User: The target is a PKD domain-containing protein from Methanosarcina: MSQYLKNEIAKPVAAFSAYFTSGKAPLTVVFTDKSAGLPEKWKWSFGDGITSREQNPKHQYSQEGNYKITLTVTNVAGSSTVTKTNYIKVTTNTKPSIYSESKINP

The starting nanobody, numbered sequentially along its chain: EVQLVESGGGLVQPGGSLRLSCAASGFDFFGVDQHWVRQAPGKGLEWIGRIFPHLSFVYAPSLKSLVTISRDNSKNTLYLQMNSLRAEDTATYYCVRQILNLNSKAIWHWGQGTTVTVSS

Backbone model:
């Protein structure tokens, strides 16, 4: 069975999307695997040092920033990786710089 | 018992159209990732496309303009519509469903396949 599929199957092609790609901290993002082919394993990097092996992970961002998301999918024929830079944007309610700009200067 | 049975294959002229069916039993089609895959004689497996539980689709770029996947949940049946068929589309066509069991590792369940021959 596995030897049959190994010789006859192409490696997958990684792809994903997310529900809500921007918002205020804490921001929970649901990532959805959209990969082509027949992946057997998933590996996510959320850009904040955290990873996951779930197919469709949920991840919470506690700090503001622009995060790079990487998905690698693997089957018996090989692996494929996709990266989306600046894909998740997390902000805060009020920034010190905004407060400084709105202050009345002497 | 879980079964996937493809049908609708046969002989078709170049430029013609064909709709393949994949009838499923023993499991609920709702929430299941499903795929069409084909294997031409003497060649490896070629992935055609995927339907997600929320009814979105991804297709192989080379086939995107030629194929359409749909699903009728009331009939527990997946479809593959193929248009503008060419001799190179001659293959056995399989429906495949994704099974997730342990450690987020997919296990694939394959149907028996249905053969399409495109010839003058």
């Amino acid at each position: 069975m596995s030897q049959y599929l190994k010789n006859e199957i192409a490696k997958p092609v990684a792809a994903f999307s997310a529900y809500f790609t921007s918002g205020k901290a804490p921001l929970t993002v649901v990532f959805t695997d959209k990969s082509a082919g027949l992946p057997e394993k998933w590996k996510w990097s959320f850009g904040d040092g955290i990873t996951s092996r779930e197919q469709n992970p949920k991840h919470q961002y506690s700090q503001e920033g622009n995060y790079k998301i990487t998905l690698t999918v693997t089957n018996v024929a090989g692996s494929s990786t996709v990266t989306k830079t600046n894909y998740i944007k997390v902000t805060t309610n009020t920034k010190p710089s905004i407060y400084s700009e709105s202050k009345i200067n002497p | 018992e879980v079964q996937l049975v493809e049908s609708g294959g046969g002989l078709v002229q170049p430029g013609g159209s064909l709709r393949l069916s994949c009838a499923a039993s023993g499991f609920d089609f709702f929430g299941v990732d499903q795929h069409w895959v084909r294997q031409a004689p003497g060649k490896g497996l070629e992935w055609i496309g995927r339907i997600f539980p929320h009814l979105s689709f991804v297709y192989a770029p080379s086939l995107k303009s030629l194929v359409t996947i749909s699903r009728d949940n009331s009939k527990n049946t997946l479809y593959l519509q193929m248009n503008s068929l060419r001799a190179e589309d001659t293959a056995t066509y399989y429906c495949v469903r994704q099974i997730l069991n342990l450690n987020s590792k997919a296990i694939w369940h394959w149907g028996q396949g249905t053969t399409v021959t495109v010839s003058s």

All structures and outcomes here are computed, and none has been checked by experiment.

What does the binder edit K105R do?

Advisor: K105, in CDR3, rests against target K41. With arginine, the design ranks higher and becomes the parent sequence. R105 still touches K41 and brings two positive charges close together, so the contacts don't explain the gain.

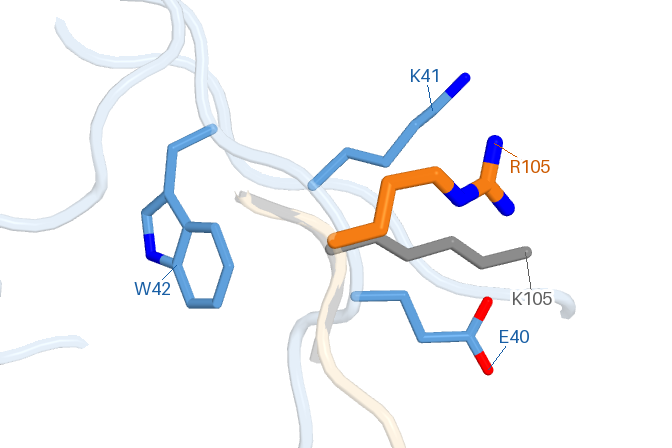
K105R near target E40, K41 and W42, with the old side chain gray, the new one orange and target residues blue. In every panel, a dashed line is a polar contact in that particular model; the discussion ignores those that don't recur across predictions.

User: What about Q98A, also in CDR3?

Advisor: Q98 hydrogen-bonds to target Q55. The edit is predicted to be neutral and is not kept. Alanine makes no lasting contact, and binder W108 loses its hydrogen bond to the target P39 backbone, suggesting that neither bond is essential here.

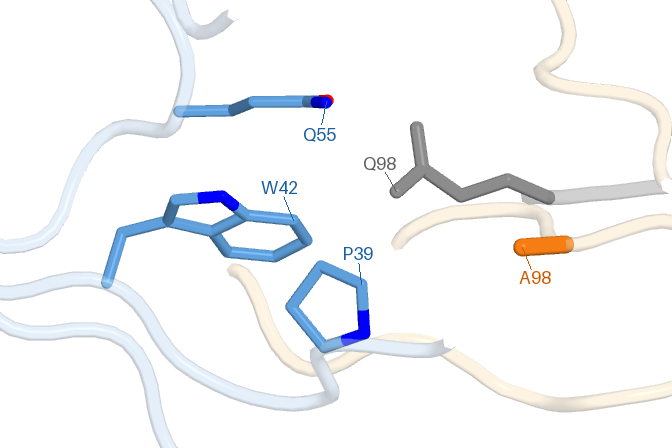
Q98A with target P39, W42 and Q55.

User: And W108Y in the same loop?

Advisor: W108 lies against target L38 and P39 and hydrogen-bonds to the P39 backbone. The modelled interaction gets much stronger, and the edit joins the parent sequence. Tyrosine keeps those contacts and adds target Y4, although binder Q98 loses its bond to target Q55. The smaller aromatic ring probably fits this nonpolar patch better while still donating a hydrogen bond.

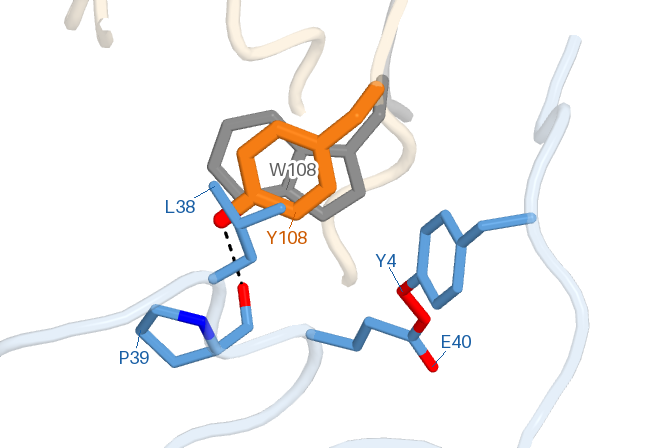
W108Y among target Y4, L38, P39 and E40.

User: How does D33Y in the binder's CDR1 fare?

Advisor: Binder D33 hydrogen-bonds to target Q55 and sits near the like-charged target D33. The variant ranks lower and is dropped. Tyrosine leans on Q55 and hydrogen-bonds to target N56. Some contacts form elsewhere, but binder F52 loses target D33 and K34, and binder W110 loses target Y4. The ring may be too bulky here.

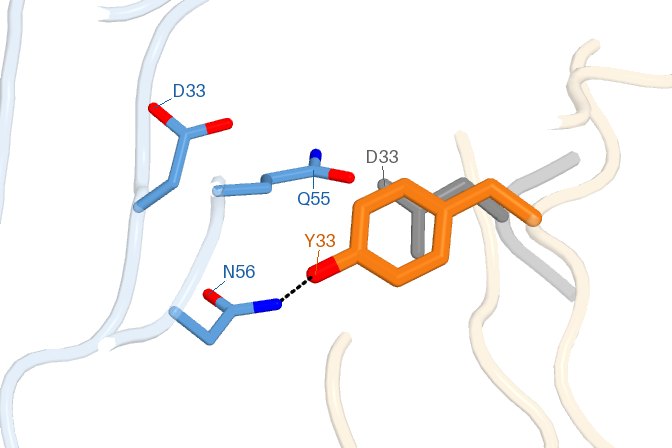
Binder D33Y beside target D33, Q55 and N56.

User: What happens with A106R in CDR3?

Advisor: A106 nestles against target E40 and W42, with a backbone-to-backbone hydrogen bond to E40. Predicted affinity is lower, so alanine stays. Arginine retains that bond and the W42 contact and hydrogen-bonds to target Q55, but its E40 packing goes, and binder L100 loses W42. The long side chain may crowd its neighbor.

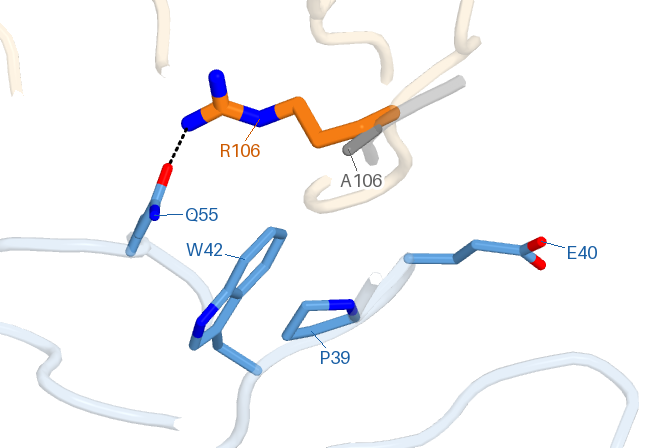
A106R with target P39, E40, W42 and Q55.

User: What about L100F?

Advisor: L100, in CDR3, touches target W42. The ranking hardly moves, and leucine stays. Phenylalanine reaches both W42 and target Q55 in a shifted pose, where binder R105 gains a salt bridge to target E40 and binder W110 loses target Y4. These changes may offset each other.

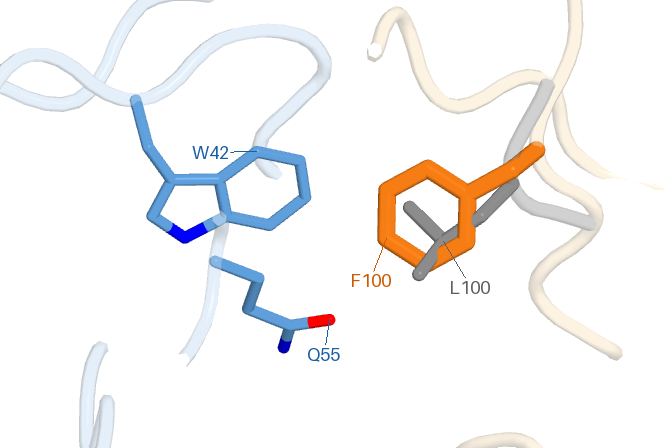
L100F beside target W42 and Q55.

User: And R50D in CDR2?

Advisor: R50 forms a salt bridge with target D33 and a hydrogen bond to the target S35 backbone. The edit is predicted to be strongly deleterious and is discarded. Aspartate only grazes S35, the pose moves, and despite new contacts elsewhere, binder L45 loses its backbone bond to target E8. Replacing the salt bridge with a like charge is the likely cost.

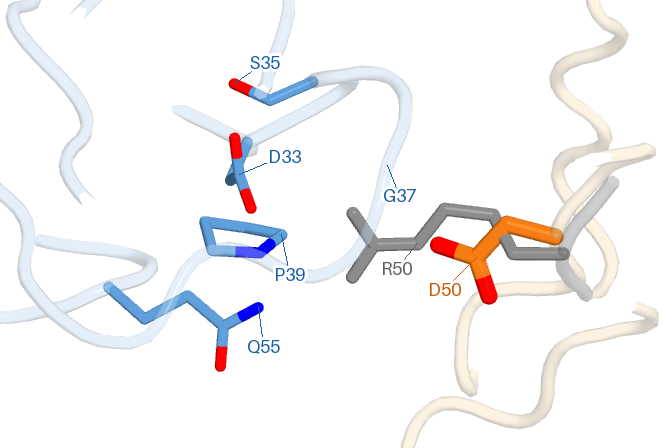
R50D with target D33, S35, G37, P39 and Q55.

User: What does V58I do?

Advisor: V58, in CDR2, contacts target K34. Predicted affinity is higher, and the parent sequence takes on the edit. Isoleucine only brushes target K34 and S35. Binder R50 gains a bond to the target D33 backbone, while binder F52 loses that residue and binder S56 loses its bond to K34. The benefit may be indirect, through better seating of R50.

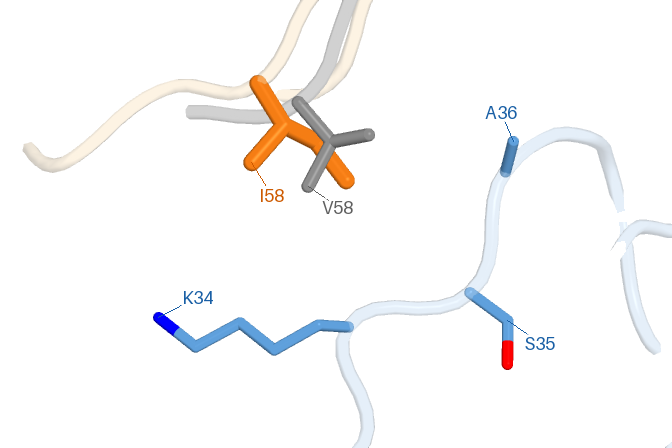
V58I near target K34, S35 and A36.

User: How does D33Y fare on this parent sequence?

Advisor: Binder D33 still hydrogen-bonds to target Q55. The modelled interaction again gets weaker, so aspartate remains. Tyrosine touches Q55 and bonds to target N56 as before, but this time nothing is lost elsewhere. The earlier losses therefore cannot explain both results, and a poor local fit seems more likely.

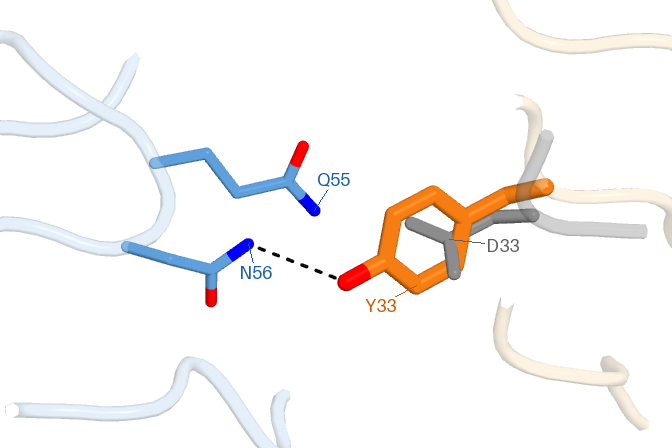
Binder D33Y with target Q55 and N56.

User: What about F57T in CDR2?

Advisor: F57 has no persistent contact with the target. The variant ranks about the same and is not adopted. Threonine makes none either, which probably explains the indifference, although binder W47 gains a bond to the target G37 backbone.

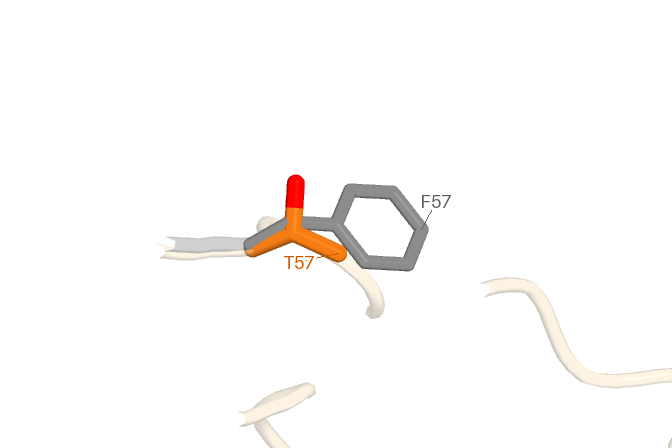
F57T, with no target residue close enough to draw.

User: And the charge reversal R105E?

Advisor: R105 lies against the similarly charged target K41. Predicted affinity is essentially unchanged, and arginine stays. Glutamate also touches K41, without forming a salt bridge, so charge does not seem to be decisive at this CDR3 position.

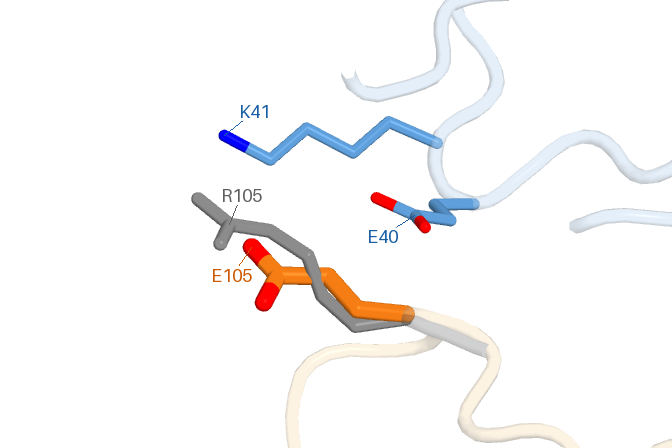
R105E beside target E40 and K41.

User: What happens with F52Q?

Advisor: F52, in CDR2, rests on target K34. This edit is predicted to be neutral and is left out. Glutamine hydrogen-bonds to K34 and the target D33 backbone, and binder W47 and S56 also gain hydrogen bonds. The polar contacts may merely compensate for the lost ring packing.

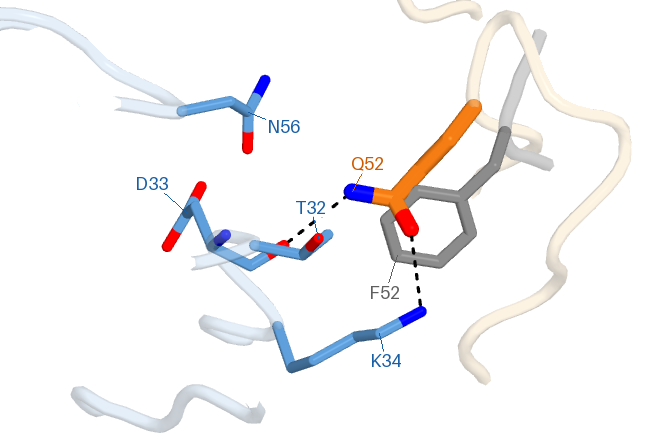
F52Q with target T32, D33, K34 and N56.

User: What about Y108L in CDR3?

Advisor: Y108 covers target L38 and P39 and hydrogen-bonds to the P39 backbone. Leucine ranks lower and is not kept. It retains only L38, and gains elsewhere, including a salt bridge from binder R105 to target E40, apparently cannot replace the hold on P39.

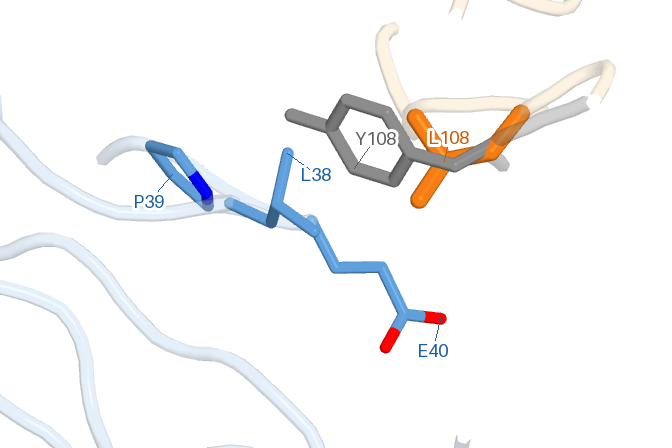
Y108L near target L38, P39 and E40.

User: And D33N in the binder's CDR1?

Advisor: The aspartate hydrogen-bonds to target Q55. The modelled interaction is about as strong as before, so the parent sequence stands. Asparagine makes only glancing contact with Q55, suggesting that size matters more here than the charge or the bond.

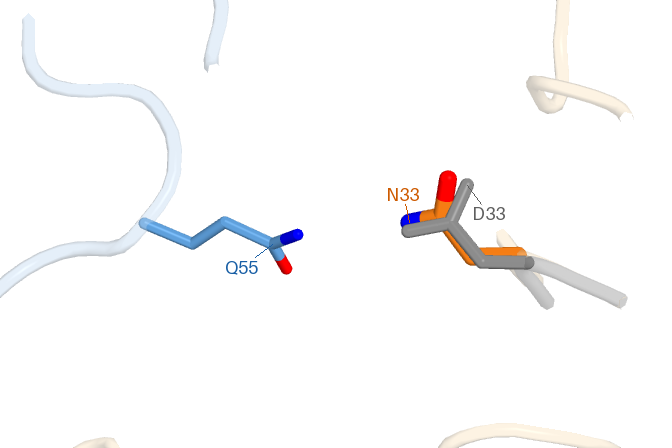
Binder D33N beside target Q55.

User: How does Y108D fare?

Advisor: Y108 has its ring against target L38 and P39, plus its bond to the P39 backbone. The variant ranks far lower and is dropped. No reliable pose emerges, so its contacts are unknown. A short, charged side chain is probably ill suited to this nonpolar patch.

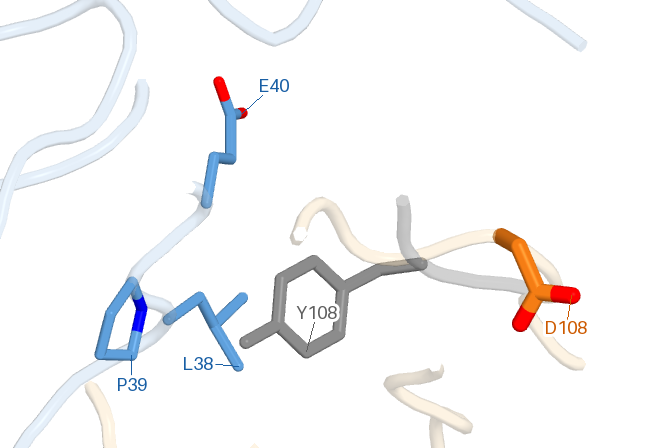
Y108D laid onto the parent sequence's pose, with target L38, P39 and E40.

User: What does R50Y do?

Advisor: R50 now hydrogen-bonds to the backbones of target D33 and S35, besides its salt bridge to that aspartate. Predicted affinity is much lower, and arginine stays. Tyrosine keeps only the bond to the target D33 backbone. As with R50D, losing the salt bridge and the S35 bond is the likely cause.

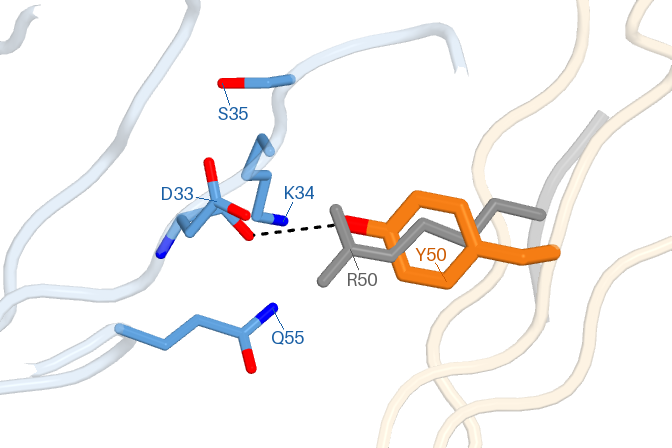
R50Y with target D33, K34, S35 and Q55.

User: And A106R on the current parent sequence?

Advisor: A106 still touches target E40 and W42 and pairs with the E40 backbone. This time the edit is predicted to be strongly deleterious, and it is discarded. Arginine preserves those contacts, but binder L100 again loses W42, and binder R50 loses its bond to the target D33 backbone. That further disturbance may explain the larger penalty.

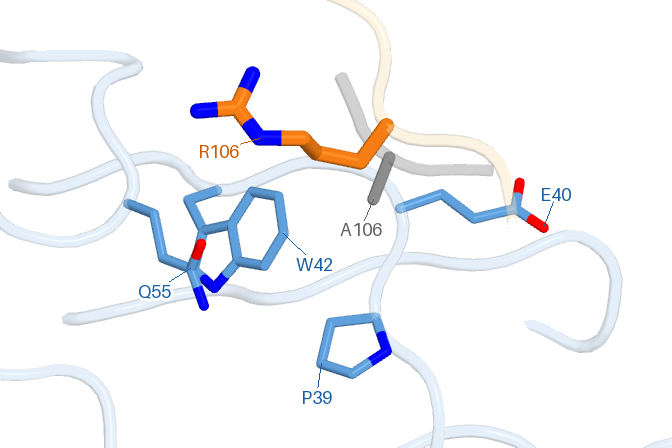
A106R among target P39, E40, W42 and Q55.

User: Which design is best overall?

Advisor: The one carrying V58I, K105R and W108Y ranks far higher than the start and has a confidently predicted interface: EVQLVESGGGLVQPGGSLRLSCAASGFDFFGVDQHWVRQAPGKGLEWIGRIFPHLSFIYAPSLKSLVTISRDNSKNTLYLQMNSLRAEDTATYYCVRQILNLNSRAIYHWGQGTTVTVSS

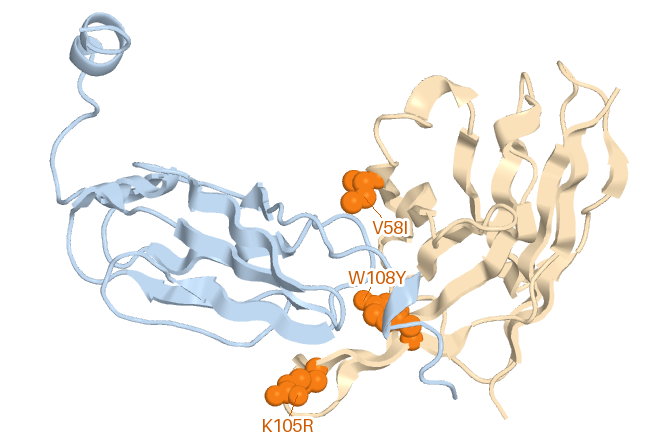
The final complex, with the target pale blue, the binder pale orange and the side chains changed from the start as orange spheres.

User: What does this target want from a binder?

Advisor: The predictions favor two anchors. One is arginine at binder position 50, pairing with target D33 and the nearby backbone. The other is an aromatic hydrogen-bond donor at 108, preferably tyrosine, against target L38 and P39. They also favor a small residue at binder 106, beside target E40 and W42, and a compact polar one at binder 33. Binder I58 and R105 help for less clear reasons, and glutamate serves about as well at 105.

Binder H35 and framework residues L45, W47 and W110 add packing around target E8, I9 and A36 to L38, though no trial tests them. Binder positions 52, 57, 98 and 100 tolerate the edits tried, and extra hydrogen bonds alone do not guarantee a higher rank. The predictions argue against replacing R50, putting leucine or aspartate at 108, and adding bulk at binder positions 33 or 106.